Biochemist: The target is G/T mismatch-specific thymine DNA glycosylase from Protostomia, possibly a single domain: KKKRDRFNGLTEEDVLKRTVPDLLSHNLDIIIIGSCPGLTAAYLGHHYAGPGNHFWKCLYLSGLIPEPMNASDDYKLKQYGIGFTNFVARCTKGSVEFSRREIKEGIESLTEKIQMYKPKIAVFNGKGIYEVFCNHKNFYIGKQPETFPSTNTVVYVMPSSSARCSQLPRASDKVPFFVALRKLRDHLLGCLPHLEEGEVVF

The starting binder is a nanobody, numbered sequentially along its chain: QVQLVESGGGLVQAGGSLRLSCAASGFIFNFRPMAWYRQAPGKEREWVAAISGNGDETKYADSVKGRFTISRDNAKNTVYLQMNSLKPEDTAVYYCYVRGRRKYWGQGTQVTVSA

Predicted starting complex, target first:
């Protein structure tokens, strides 16, 4: 209720009108798919900028990037083969249900992006967004048996990096999922030809 | 342009040691996982060892585990393979490997282990 100055004079209503631009290119190893921007991310214009989001810490601790970085560095990750998008572009305050229209448009938009850029791996950062995307709940966390529709892109699902993920409250709880993602990437690069299912499926 | 240059191969008696080096250029080295492969005459190229981009994780083929150590020096853009307790079965051309937009291999360095 207090927190009036965290947006330098802007209201939450003002910030909700902002978006975070996609950071995509060809030849990426990994595209990270978030659900939608939160208020802090939208205000700053950078992916996973929320103070409680464990994304950047886990990315470094897993070895997916070589040095500690934060959300203001998001545009630099293309050099490490990592890009960003969201399932829905609009900013939200948190726990939100997407309309049937938003879901349909999100699926269409995401599908077009993945088919265009063909990353080695499409990563759903959150069980919930993958559940909506595939319209069922019958899947394990990690590498999926099916590839992204009409592509050879491997699908990887992980729990949300947000601190609001009550099942995994600490960054350290999430690091194993990022380590498994790195192993999957290294495998697809040909450096790690033997990768057991138990290393990338949970 | 990605370039990988192996060195350090040679002839050694069984039980001996060699250290292979791979000098790398043309890509962001400290991010990329690297690997060693080898190929004996008449056989398919086989994976030997891998190292993560930051060097914190290594993996080995069962046939070399405990005898070979992969390492990297990110300041020198170099990957190493320390080969101890060498056996005649280790005789092969050894190749450094990285994946960029495509697979890149060095020219290879010959290791010959005599009985």
């Amino acid at each position: 209720k207090k927190k009036r100055d965290r947006f330098n004079g802007l209201t939450e209503e003002d910030v909700l009108k902002r978006t975070v631009p996609d950071l995509l290119s060809h030849n990426l190893d990994i595209i990270i798919i978030g659900s939608c921007p939160g208020l802090t991310a939208a205000y700053l214009g950078h992916h996973y900028a929320g103070p409680g989001n464990h994304f950047w810490k886990c990315l470094y601790l897993s070895g997916l990037i070589p040095e500690p970085m934060n959300a203001s560095d998001d545009y630099k990750l293309k050099q490490y083969g990592i890009g960003f998008t969201n399932f829905v572009a609009r900013c939200t305050k948190g726990s939100v249900e997407f309309s049937r229209r938003e879901i349909k448009e999100g699926i269409e938009s995401l599908t077009e992006k993945i088919q265009m850029y063909k990353p080695k791996i499409a990563v759903f950062n959150g069980k919930g967004i993958y559940e909506v995307f595939c319209n069922h709940k019958n899947f394990y966390i990690g590498k999926q048996p099916e590839t992204f529709p009409s592509t050879n892109t491997v699908v990887y699902v992980m729990p949300s990096s947000s601190a609001r993920c009550s099942q995994l409250p600490r960054a350290s709880d999430k690091v194993p999922f990022f380590v498994a993602l790195r192993k999957l990437r290294d495998h697809l690069l040909g450096c790690l030809p033997h990768l057991e299912e138990g290393e990338v499926v949970f | 342009q990605v370039q990988l240059v192996e060195s350090g191969g040679g002839l050694v008696q069984a039980g001996g040691s060699l250290r292979l080096s791979c000098a790398a250029s043309g890509f962001i080295f400290n991010f990329r996982p690297m690997a060693w492969y080898r190929q004996a005459p008449g056989k398919e190229r086989e994976w030997v060892a891998a190292i993560s981009g930051n060097g914190d994780e290594t993996k080995y083929a069962d046939s070399v585990k405990g005898r070979f150590t992969i390492s990297r020096d990110n300041a020198k853009n170099t990957v190493y393979l320390q080969m101890n307790s060498l056996k005649p079965e280790d005789t092969a051309v050894y190749y450094c490997y990285v994946r960029g937009r495509r697979k890149y291999w060095g020219q290879g360095t010959q290791v010959t282990v005599s009985a």

Where does it sit?

Structural biologist: Against the target's helical stretch from Arg182 to Leu189 and the following loop, Gly190 to Pro193, with Pro66, Gln79 and Tyr80 also within reach. The structures, and every verdict on whether binding rises, falls or holds, are computed rather than measured.

Biochemist: The first trial is Pro33Arg. The binder's Pro33, in CDR1, rests against the target's Asp186, Leu189 and Cys191. How would you characterise the impact on the bound state?

Structural biologist: It is predicted to be greatly destabilised, and no reliable pose emerges. A long, charged side chain probably cannot replace a compact ring here, even with Asp186 nearby.

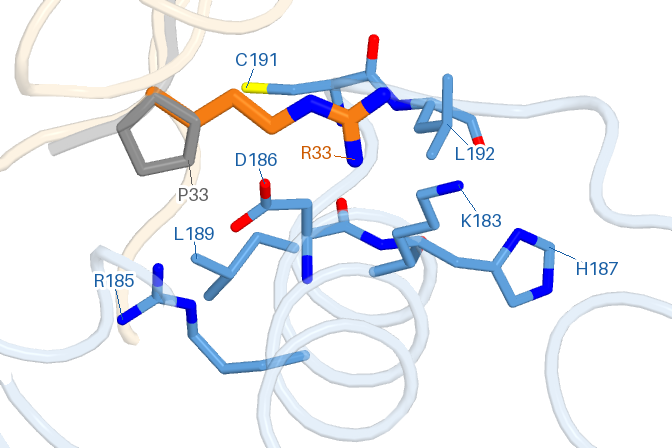
Pro33Arg laid onto the earlier design's pose near Asp186, Leu189 and Cys191, with the old side chain gray, the new one orange and target residues blue. In every panel, a dashed line is a polar contact in that particular model; the discussion ignores those that don't recur across predictions.

Biochemist: Phe31, also in CDR1, contacts the target's Tyr80 and Arg185. Is the Phe31Ser variant a weaker or stronger partner?

Structural biologist: Much stronger, the prediction suggests, so it becomes the running best. Ser31 touches the target's Tyr80 and Pro66, while the binder's Arg32 moves near the like-charged Arg185. A smaller residue may let the loop settle better despite that repulsion.

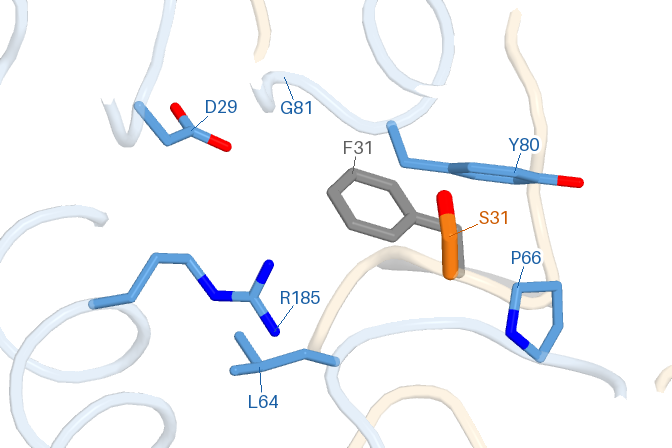
Phe31Ser, with the target's Pro66, Tyr80 and Arg185.

Biochemist: With Ser31 in place, Pro33 still meets the target's Asp186, Leu189 and Cys191. Is Pro33Arg on this background predicted to strengthen or weaken binding?

Structural biologist: To weaken it sharply, again without a dependable pose. The neighbouring serine evidently does not rescue arginine.

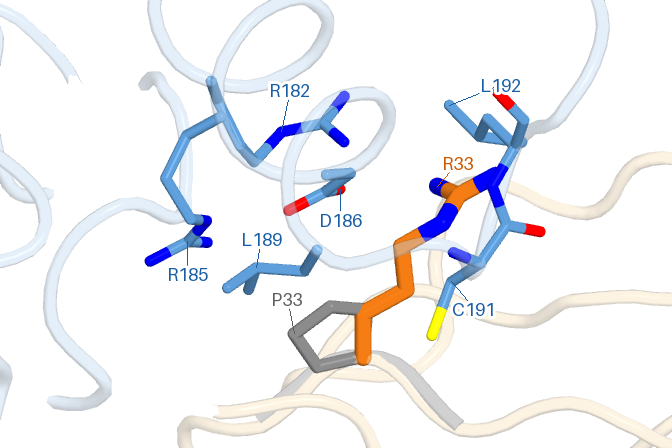
Pro33Arg laid onto the earlier design's pose, beside the target's Asp186, Leu189 and Cys191.

Biochemist: Ile28, in CDR1, leans on the target's Tyr80. Does Ile28Gly strengthen the binder's hold?

Structural biologist: No, predicted binding gets weaker. Gly28 makes no lasting contact with the target, so the likely cost is lost hydrophobic packing, perhaps along with a floppier loop.

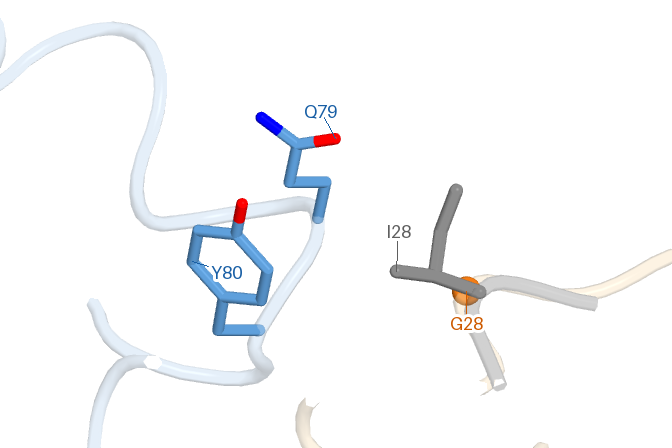
Ile28Gly, with the target's Gln79 and Tyr80.

Biochemist: Arg99, in CDR3, touches the target's Leu189 and lies close to its Lys120. Where does Arg99Asn land relative to the running best?

Structural biologist: Above it in predicted binding, and it takes over. Asn99 keeps the Leu189 contact and adds a hydrogen bond to that residue's backbone. The neutral amide plausibly helps both through that bond and by removing a positive charge beside Lys120.

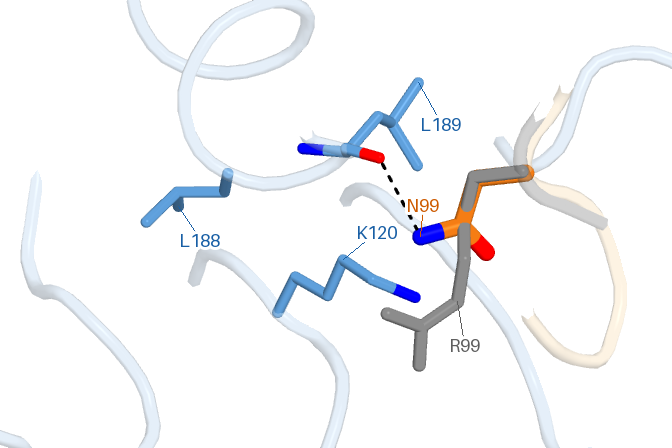
Arg99Asn, with the target's Lys120, Leu188 and Leu189.

Biochemist: Pro33Trp puts an aromatic side chain where proline meets the target's Asp186, Leu189 and Cys191. What happens to the bound state?

Structural biologist: It is heavily destabilised in the model, with no trustworthy placement of the binder. Tryptophan may be too bulky, and it also gives up proline's restraint on the backbone.

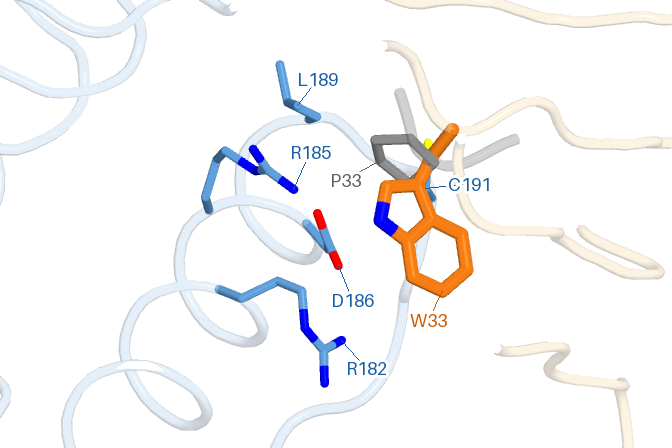
Pro33Trp, with the target's Asp186, Leu189 and Cys191.

Biochemist: Ala50, in CDR2, sits against the target's Cys191. Does Ala50Leu make a weaker or stronger partner?

Structural biologist: A far weaker one, as computed. Leu50 touches the target's Leu192 as well as Cys191, so the contacts alone don't explain the drop. My inference is that the extra bulk crowds a close fit.

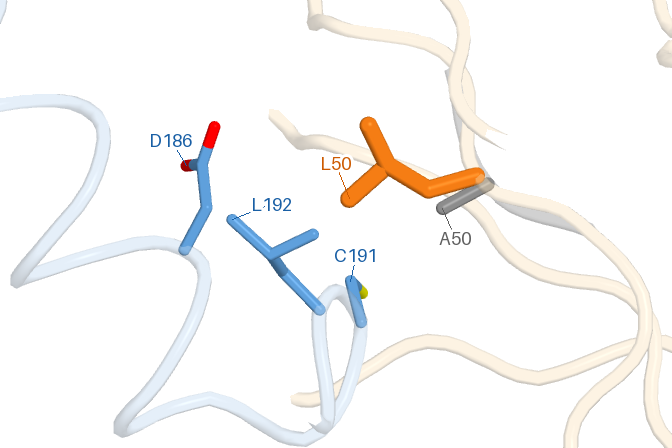
Ala50Leu, with the target's Asp186, Cys191 and Leu192.

Biochemist: The binder's Asn99 contacts the target's Leu189 and hydrogen-bonds to its backbone. Is Asn99Val expected to strengthen or weaken binding?

Structural biologist: To weaken it greatly, leaving no convincing pose. Valine's side chain cannot make that bond. Arginine lacked it too and still docked, though, so valine's branched, nonpolar shape may be a further problem.

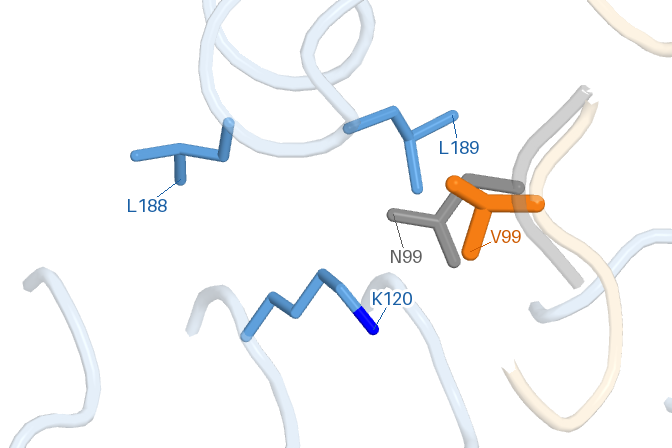
Asn99Val, with the target's Lys120, Leu188 and Leu189.

Biochemist: Arg32, in CDR1, forms a salt bridge with the target's Asp29, touches Leu189 and sits near Arg185. Does Arg32His tighten the hold?

Structural biologist: No, modelled binding is far weaker. His32 keeps no stable contact with the target. Shorter and mostly neutral, it probably cannot replace the bridge to Asp29, which seems to outweigh any repulsion from Arg185.

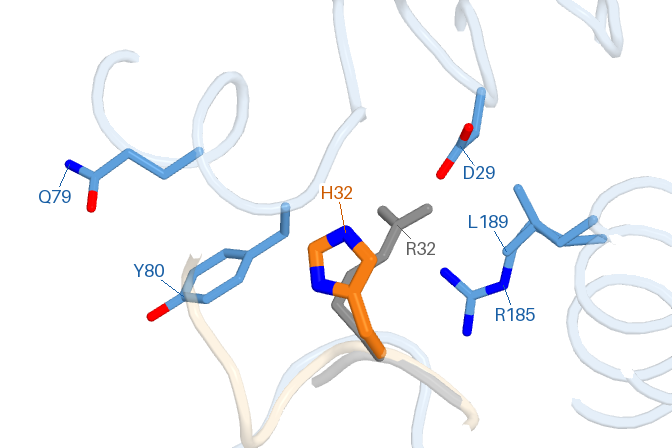
Arg32His, with the target's Asp29, Arg185 and Leu189.

Biochemist: Asn30, in CDR1, lies against the target's Pro66. How does Asn30Gly compare with the running best?

Structural biologist: On par in the prediction, so Asn30 stays. Gly30 only grazes Pro66, which suggests that the asparagine's contact contributes little.

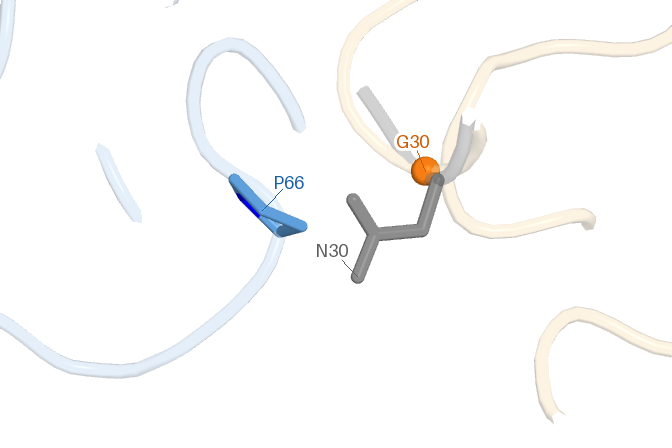
Asn30Gly, with the target's Pro66.

Biochemist: Asn54, in CDR2, just brushes the target's Gly63. How does Asn54Gly affect the bound state?

Structural biologist: It is predicted to be destabilised. Gly54 has no persistent target contact, and the binder's Glu57 loses a salt bridge to the target's Lys183. With so little direct contact at stake, glycine may act by loosening CDR2.

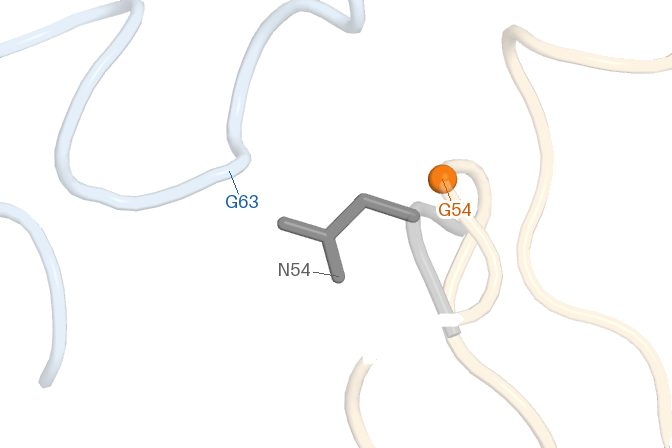
Asn54Gly, with the target's Gly63.

Biochemist: Pro33Glu brings an acid to proline's place against the target's Asp186, Leu189 and Cys191. A weaker or stronger partner?

Structural biologist: Much weaker, by the prediction, and the pose is uncertain. Glutamate might repel Asp186, but arginine also fares badly, so charge is unlikely to be the whole explanation.

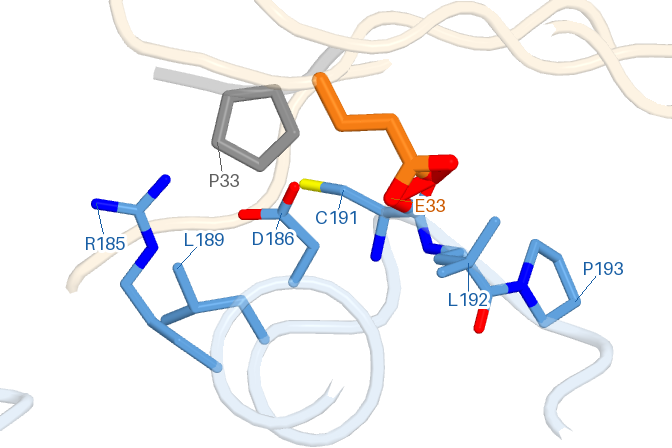
Pro33Glu, with the target's Asp186, Leu189 and Cys191.

Biochemist: Pro33Val offers those same target residues a nonpolar side chain close to proline's size. Is it predicted to strengthen or weaken binding?

Structural biologist: To weaken it severely, with no credible pose. Similar size and hydrophobicity seem insufficient, pointing to proline's ring shape or its grip on the CDR1 backbone.

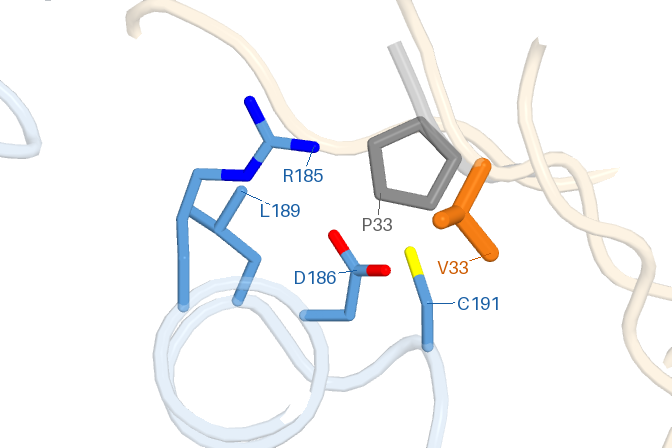
Pro33Val, with the target's Asp186, Leu189 and Cys191.

Biochemist: Gly53Ala + Glu57Asp combines mutations in CDR2. Gly53 has no regular target contact, while Glu57 forms salt bridges with the target's Arg182 and Lys183. Does the pair strengthen the hold?

Structural biologist: Yes, predicted binding strengthens, making this the running best. Ala53 stays off the target, and Asp57 lies against Arg182, keeping that bridge but not the one to Lys183. The binder's Tyr97 gains contact with Leu189, while its Ile28 leaves Tyr80. Alanine may stiffen the loop, or the shorter acid may fit better, but neither mutation appears alone, so neither can take the credit.

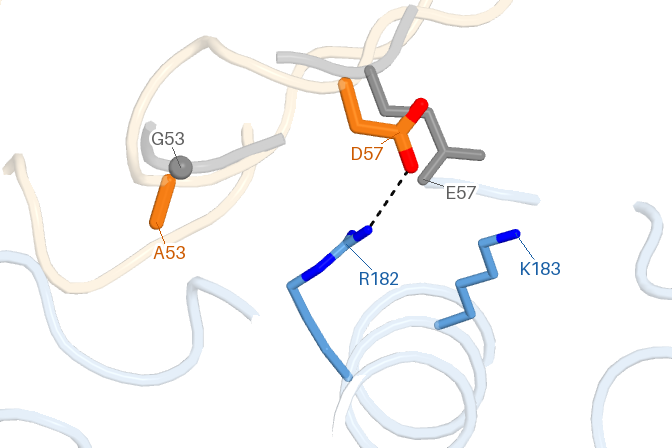
Gly53Ala + Glu57Asp, with the target's Arg182 and Lys183.

Biochemist: On that design, Pro33 still contacts the target's Asp186, Leu189 and Cys191. Where does Pro33Tyr land?

Structural biologist: Far below the running best in predicted binding, with no well-defined pose. Like every replacement tried here, tyrosine probably cannot reproduce proline's fit and backbone restraint.

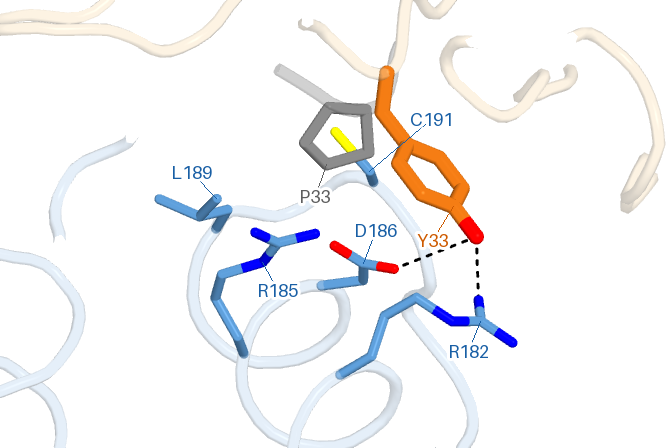
Pro33Tyr, with the target's Asp186, Leu189 and Cys191.

Biochemist: Which design is best overall?

Structural biologist: The one carrying Phe31Ser + Gly53Ala + Glu57Asp + Arg99Asn. Its interface is confidently modelled, and its predicted binding is far better than the starting design's. Its sequence is: QVQLVESGGGLVQAGGSLRLSCAASGFIFNSRPMAWYRQAPGKEREWVAAISANGDDTKYADSVKGRFTISRDNAKNTVYLQMNSLKPEDTAVYYCYVNGRRKYWGQGTQVTVSA

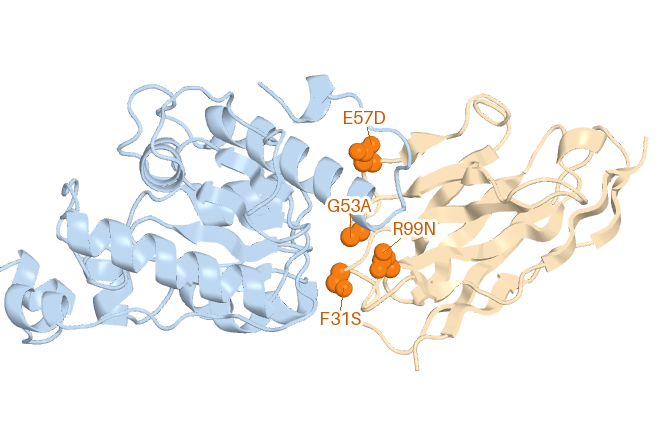
The whole final complex, with the target pale blue, the binder pale orange and side chains that differ from the start as orange spheres.

Biochemist: So what does this target want from a binder?

Structural biologist: The predictions favor a close fit around the target's Leu189 to Cys191, with proline at binder position 33, a small alanine at 50, and asparagine at 99 to bond with the Leu189 backbone. The binder's Tyr37, Trp47 and Tyr97 hydrogen-bond to the same stretch of backbone, though no trial varies them.

Around that core, they favor a small serine at 31 against the target's Tyr80, arginine at 32 to pair with Asp29, and a hydrophobic side chain at 28, which ends up against Gln79. An acid at 57 pairs with the target's Arg182, and aspartate there is supported only together with Ala53. Position 30 tolerates glycine.

They argue against replacing Pro33, extra bulk at 50, histidine at 32, glycine at 28 or 54, and either valine or a positive charge near the target's Lys120 at position 99.